# Mutating a nanobody against a Sphingomonadaceae TonB family protein

The target was a TonB family protein from Sphingomonadaceae, possibly a single domain of it.

Target sequence: MPEQSDVVPVQAPDDKKASALAAYQSQIWARIAARKPVGLHLSGVAMVRFVVGREGELVSVELSSSSGNTALDRLALRTVRNASPFAAPPMYVERDQLIFTIPFSFH

Starting nanobody, numbered sequentially rather than by an antibody scheme: QVQLQESGGGLVQAGGSLRLSCAASGRTSSILAMGWYRQAPGKERELVATIYTSGNKNYADSVRGRFTIARDNAKNTVYLQMNSLNPEDTAVYYCNADHRVGNIDLYQLYWGQGTQVTVSS

Co-folded model of the target and the binder:
């Protein structure tokens, strides 16, 4: 008995890669967000740039824009460091796709 | 997605000036910042300058006071004015943009193809 309907390509390989990358990026964000301090009576926005390596390691982290407050800036950097290591990225993701910026807003 | 197109590279003598341009097209409404990195032979890419939609700017120490980043919001274009160039500024200069990932507060860095700047003695 032939079965005809079980194998239908649903999406192109590039669409599946984009979806997996988006899911990975959401995981990165969620790990950092879970570690962000709350209840601080300080204000400012720090921008943190970070690089994720092939095994999920934090290759580098740096302040790309200061909040105007050194303590808040250090806290932002520490939060990203404490979220590392991340899960390993999908194998097809290129190194230049693993550079991110995350804003830390404190108030 | 966003596409980035650089122009303005070339050969210049030490002490001279160049102006790089980078035009963004595509989903430009989700761009947080645009800027420039550079990569000299045998070295890793390094940040040169960034300009945020807020107007805030950041420069590498090695270029502060010599390079100026500016943005033309109407054209979604950033410029890097490079003055007092020296041979150590020789590199491929890459335009970049921080573009929002979906609905989350995380930005992925996108890259242009690069433009060569060569500073001769």
């Amino acid at each position: 008995m032939p079965e005809q309907s079980d194998v239908v390509p649903v999406q192109a390989p590039d669409d599946k890669k984009a979806s997996a990358l988006a899911a990975y990026q959401s995981q990165i964000w969620a790990r950092i967000a879970a570690r962000k301090p709350v209840g601080l009576h300080l204000s400012g926005v720090a921008m943190v740039r970070f690089v994720v390596g092939r095994e999920g390691e934090l290759v580098s982290v740096e302040l790309s824009s200061s909040s105007g407050n050194t303590a808040l800036d250090r806290l932002a950097l520490r939060t990203v460091r404490n979220a590392s290591p991340f899960a390993a990225p999908p194998m097809y993701v290129e190194r230049d796709q693993l550079i991110f910026t995350i804003p830390f807003s404190f108030h | 997605q966003v596409q980035l197109q650089e122009s303005g590279g070339g050969l210049v003598q030490a002490g001279g000036s160049l102006r790089l341009s980078c035009a963004a097209s595509g989903r430009t409404s989700s761009i947080l910042a645009m800027g420039w990195y550079r990569q000299a032979p045998g070295k890793e890419r390094e940040l040169v300058a960034t300009i945020y939609t807020s107007g805030n700017k950041n420069y590498a120490d090695s270029v502060r006071g010599r390079f100026t980043i500016a943005r033309d919001n109407a054209k979604n274009t950033v410029y890097l004015q490079m003055n007092s160039l020296n041979p150590e500024d020789t590199a491929v200069y890459y335009c970049n943009a921080d573009h929002r990932v979906g609905n989350i507060d995380l930005y992925q860095l996108y890259w242009g193809q690069g433009t060569q700047v060569t500073v001769s003695s």

Every structure and every effect on binding described here came from computation, not from experiment.

## 1. D105V

D105V, in CDR3, was predicted to weaken binding greatly. The aspartate had rested against target P103, but with valine the nanobody could not be placed reliably on the target. A branched, hydrophobic side chain may have suited this part of the loop poorly. The starting design remained the incumbent, the best so far and the parent of the next mutant.

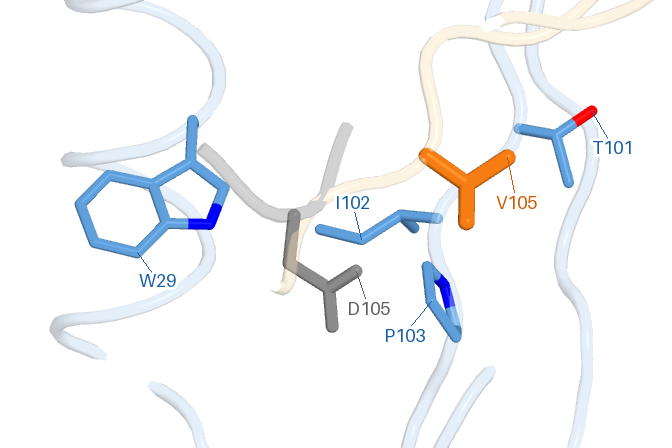
D105V is overlaid on the earlier pose beside target W29, T101, I102 and P103, with the old side chain gray, the new one orange and target residues blue. The close-ups each come from a single predicted structure, whose polar contacts are dashed; the description keeps to bonds found in a majority of the models.

## 2. Y52S and Y107N

Combining Y52S in CDR2 with Y107N in CDR3 sharply reduced predicted binding. Binder Y52 had touched target M47 and S65 and hydrogen-bonded to S64. Binder Y107 had lain against target T101 and P103, pairing its backbone with that of T101. The mutant had no dependable binding geometry. Trading two rings for small polar groups probably removed useful packing, though neither mutation could be blamed individually.

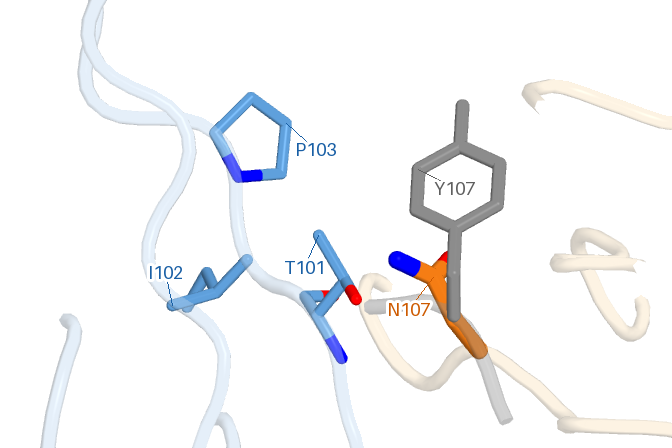
Y107N is superimposed on the earlier pose near target T101, I102 and P103.

## 3. S54N

The CDR2 mutation S54N improved predicted binding. Neither serine nor asparagine made a lasting contact with the target, so the contacts did not explain the gain. This mutant became the incumbent, and N54 was carried forward.

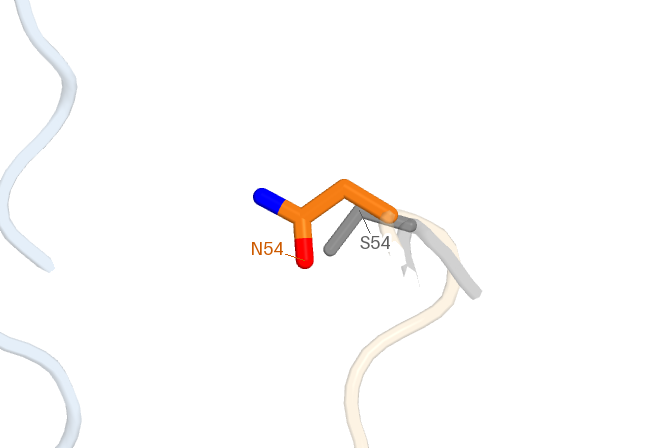
S54N is shown with no target residue close enough to draw.

## 4. L106I

L106I, in CDR3, was predicted to be highly damaging. The leucine had sat between target helix residues Q25 and W29 and strand residues F50, F100 and I102. Isoleucine kept most of these neighbors and added target I28, but no longer reached F50. Elsewhere, binder V101 gained contact with target A22, while binder Y107 lost its packing against target T101.

The two side chains have the same volume, but isoleucine branches closer to the backbone. The result suggested that this largely hydrophobic pocket was sensitive to shape.

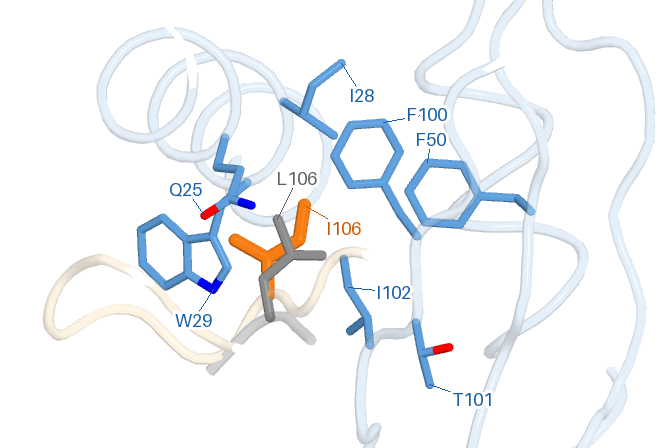
L106I is shown among target Q25, I28, W29, F50, F100 and I102.

## 5. L106Y

The L106Y mutant was expected to be a much weaker binder. Where leucine had fitted between the target's helix and strands, tyrosine gave no trustworthy model of the complex. Its rigid ring was plausibly too large for the space around target W29, F50 and F100, and its hydroxyl would have been costly to bury.

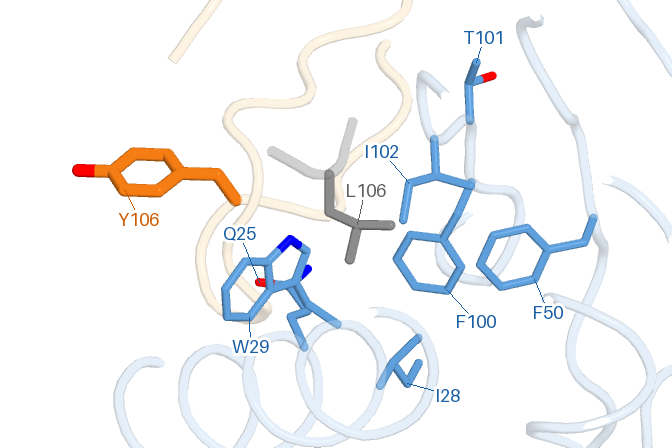
L106Y is overlaid on the earlier pose with target Q25, W29, F50, F100 and I102.

## 6. N58Y and L109V

Together, N58Y in CDR2 and L109V in CDR3 reduced predicted binding. Binder N58 had hydrogen-bonded to the backbone of target S64, whereas tyrosine leaned on target S65. Binder V109 retained leucine's backbone bond to target I99 and its packing with R49 and I99, and also touched F100.

Binder L47 and D98 gained packing against target S64 and T101, respectively. However, binder L32 lost contact with target M47, and binder Y52 lost its packing and side-chain hydrogen bond with target S64. Disruption around S64 may have outweighed the gains, but the two mutations were not separated.

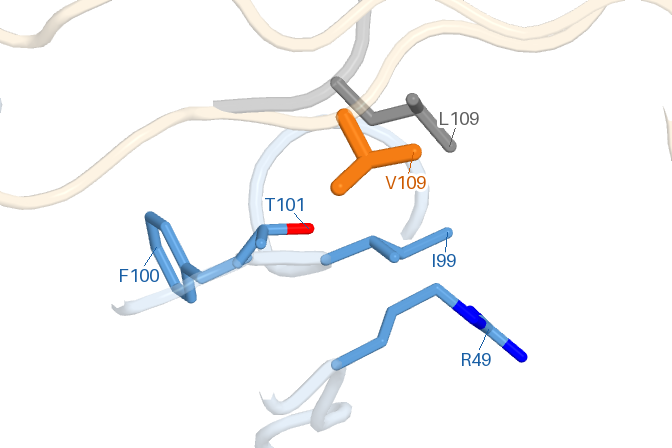
L109V is shown beside target R49, I99, F100 and T101.

## 7. D105L and Y107D

The CDR3 pair D105L and Y107D was predicted to weaken binding severely. Both original residues had touched target P103, and the tyrosine had also covered target T101. No reliable arrangement emerged for the mutant. Replacing that ring with a short, charged group could have been costly, as could placing a branched hydrophobe at binder position 105.

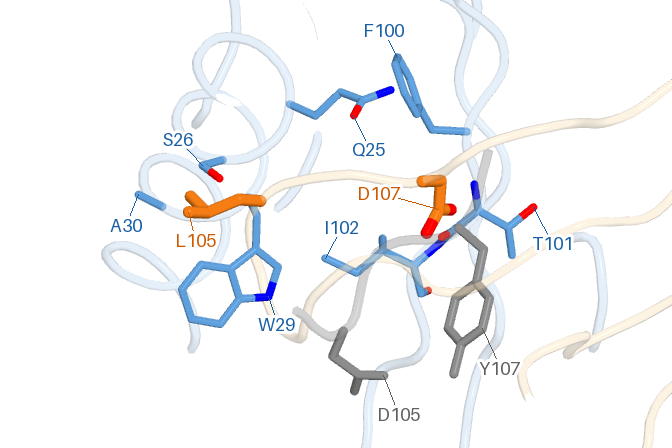
D105L and Y107D are superimposed on the earlier pose, with target Q25, W29, F100, T101 and I102 among the residues drawn.

## 8. K57T

K57T, in CDR2, left predicted binding essentially unchanged. Neither residue engaged the target consistently, which probably explained why losing a long, positive side chain mattered little. The incumbent kept K57.

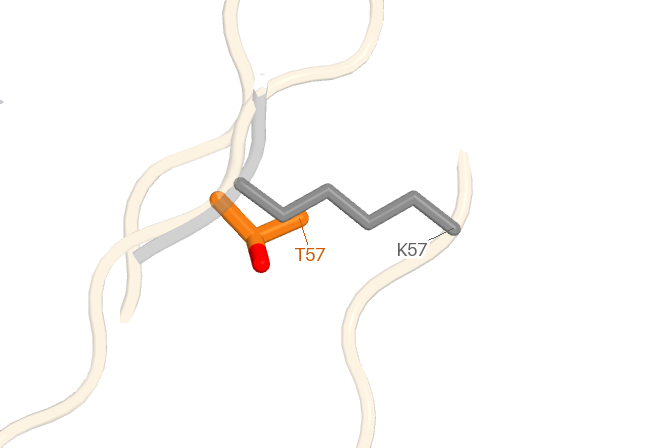
K57T is shown without target residues, none being near enough to draw.

## 9. L106N

Predicted binding was greatly reduced by L106N. Leucine had nestled against target W29, F50, F100 and I102, while the asparagine mutant could not be positioned with confidence. Asparagine has a similar outline, but its amide needs hydrogen-bond partners that this greasy pocket probably could not supply. With the isoleucine and tyrosine results, this pointed to a need for both leucine's shape and its hydrophobicity.

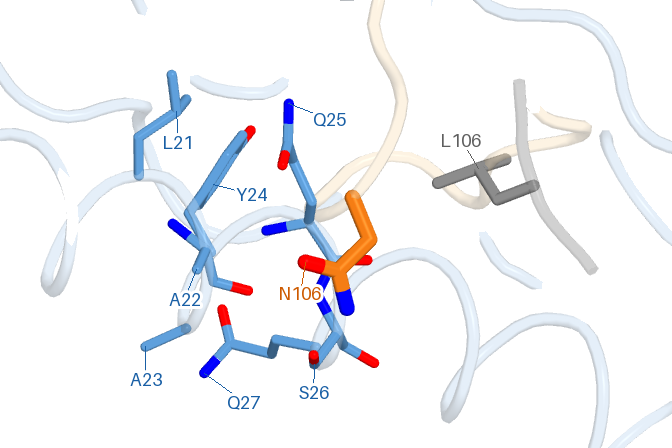
L106N is overlaid on the earlier pose, with target residues L21 through Q27 drawn.

## 10. N58G and D98E

N58G in CDR2 with D98E in CDR3 was predicted to be very damaging. Binder N58 had bonded to the backbone of target S64, and binder D98 had formed a salt bridge with target R49 and a hydrogen bond with T101. The mutant's placement was too uncertain to assign contacts. Glycine removed the amide, and glutamate's extra methylene may have misplaced the charge, so either mutation could have contributed.

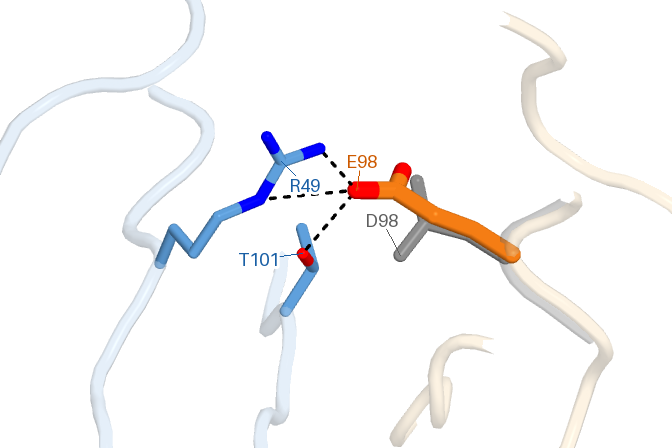
D98E is shown with target R49 and T101.

## 11. Y52F and D105G

Y52F in CDR2 with D105G in CDR3 was predicted to strengthen binding. Phenylalanine preserved the ring's contacts with target M47, S64 and S65, but gave up the hydrogen bonds to S64. Where aspartate had rested on target P103, glycine only grazed W29, T101, I102 and P103. Binder R45, in the framework, gained a salt bridge with target D96. Binder L106 exchanged target I102 for I28, and binder L109 lost contact with target R49.

Glycine may have let CDR3 settle more comfortably, and the tyrosine hydroxyl appeared dispensable, but neither mutation could be credited alone. Both joined N54 in the new incumbent.

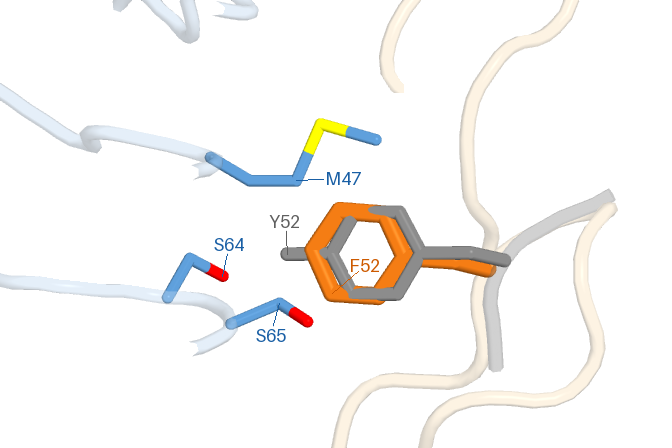
Y52F is shown against target M47, S64 and S65.

## 12. F52Y and L109P

The reversion F52Y, combined with L109P in CDR3, was expected to give a weaker binder. Tyrosine recovered its hydrogen bonds to target S64. Proline still touched target I99 but, having no backbone NH, lost the backbone bond to it. Binder R45 and W111 also lost their salt bridge and hydrogen bond to target D96, and binder Q108 lost contact with target F100. Broken backbone pairing seemed the likelier cause, although proline was not tested alone.

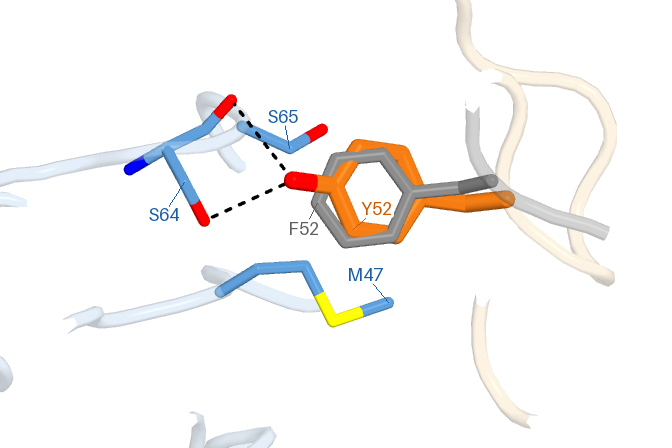
F52Y is shown against target M47, S64 and S65.

## 13. N56T

N56T, in CDR2, was predicted to weaken binding. Asparagine had hydrogen-bonded to target S65, which threonine merely brushed. Threonine can form hydrogen bonds too, but its shorter side chain probably could not span the gap.

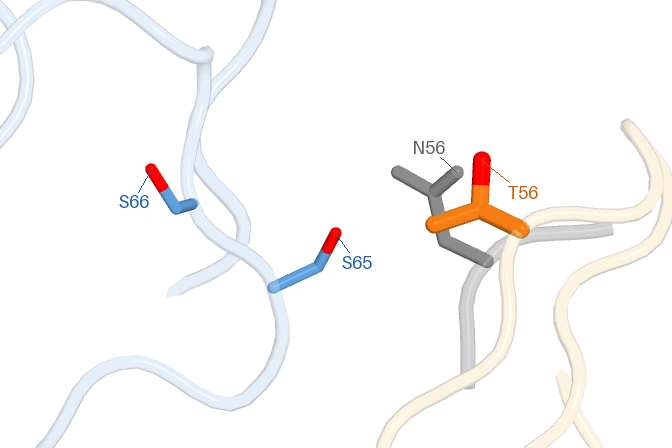
N56T is shown near target S65 and S66.

## 14. Y107H

Y107H, in CDR3, reduced predicted binding by a wide margin. Tyrosine had covered target T101 and P103 while bonding to the T101 backbone, and histidine yielded no convincing complex. Histidine offers the same backbone groups, so the likely problem was that its smaller, more polar ring packed poorly on this surface.

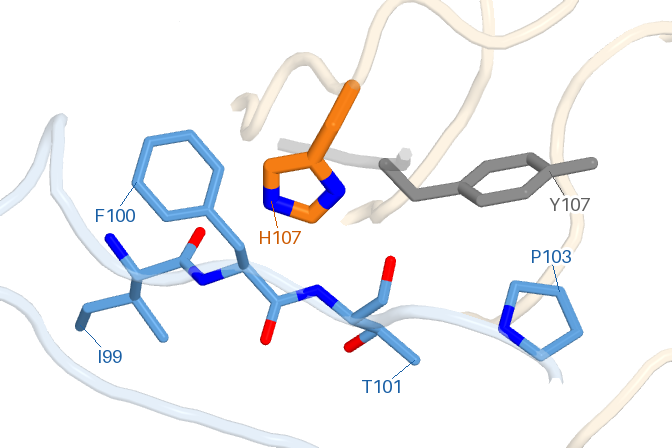
Y107H is superimposed on the earlier pose beside target I99, F100, T101 and P103.

## 15. I104N

The CDR3 mutation I104N was predicted to be tolerated, with little change either way. Asparagine lay against target W29 as isoleucine had, and binder Q108 picked up a contact with target Q97. Unlike binder position 106, this site apparently did not need a hydrophobic side chain. The incumbent retained I104.

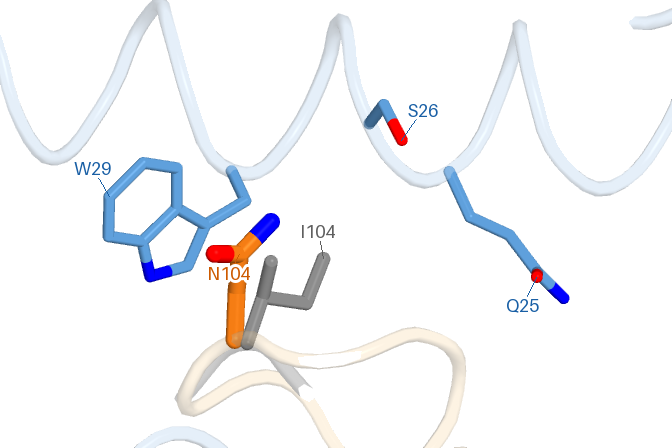
I104N is shown beside target Q25, S26 and W29.

## 16. Y107F

Predicted binding was about unchanged with Y107F. Phenylalanine maintained both the backbone bond to target T101 and the packing against T101 and P103. Set against the histidine result, this suggested that the six-membered ring mattered and the hydroxyl added little. The mutation was not carried forward.

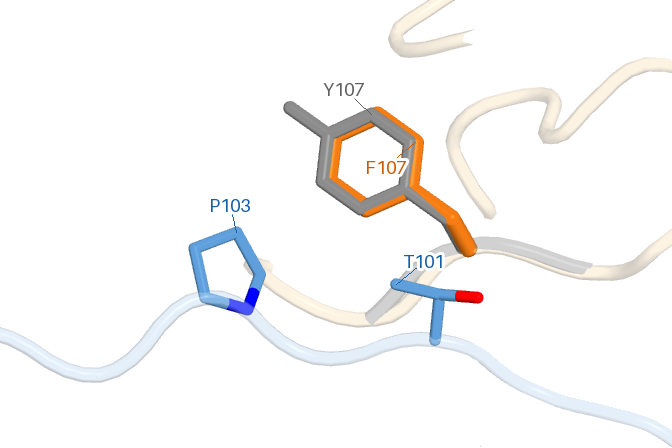
Y107F is shown with target T101 and P103.

## 17. D98Q

D98Q, in CDR3, was predicted to be severely damaging. Glutamine kept the hydrogen bond to target T101 but, being neutral, lost the salt bridge to target R49. That implicated the charge pair as the aspartate's main contribution, although the added length may also have hurt.

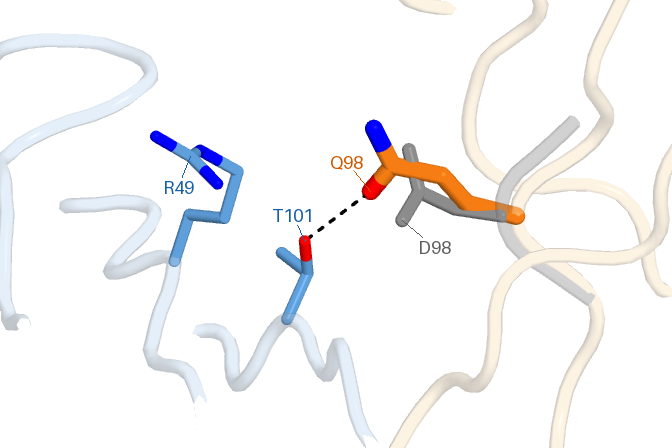
D98Q is shown with target R49 and T101.

## The best design and what the target wanted

Mutant 11 was the best overall. It carried Y52F, S54N and D105G, had a confidently modelled interface, and was expected to be a much stronger binder than the starting nanobody.

Final sequence: QVQLQESGGGLVQAGGSLRLSCAASGRTSSILAMGWYRQAPGKERELVATIFTNGNKNYADSVRGRFTIARDNAKNTVYLQMNSLNPEDTAVYYCNADHRVGNIGLYQLYWGQGTQVTVSS

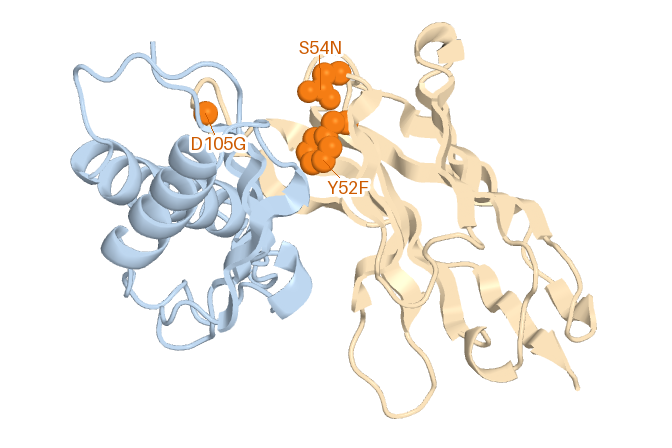
The whole final complex is shown with the target pale blue, the binder pale orange and the side chains that differ from the start as orange spheres.

The predictions favored an interface carried by three CDR3 side chains: leucine at 106 in the pocket lined by target I28, W29, F50 and F100, tyrosine or phenylalanine at 107 over target T101 and P103, and aspartate at 98 opposite target R49. Backbone bonds from binder positions 107 and 109 fastened the loop to the target strand at T101 and I99.

In CDR2, they favored an aromatic ring at 52 against target M47, with asparagines at 56 and 58 bonding to target S65 and S64. Binder N54 helped for no evident reason, G105 was advantageous in combination with F52, and positions 57 and 104 each tolerated the one replacement tried.

The predictions argued against reshaping, enlarging or polarizing binder L106, and against histidine at 107, glutamine at 98, valine at 105 and threonine at 56. Proline at 109 and replacements of N58 also looked unfavorable, though that evidence came only from double mutants.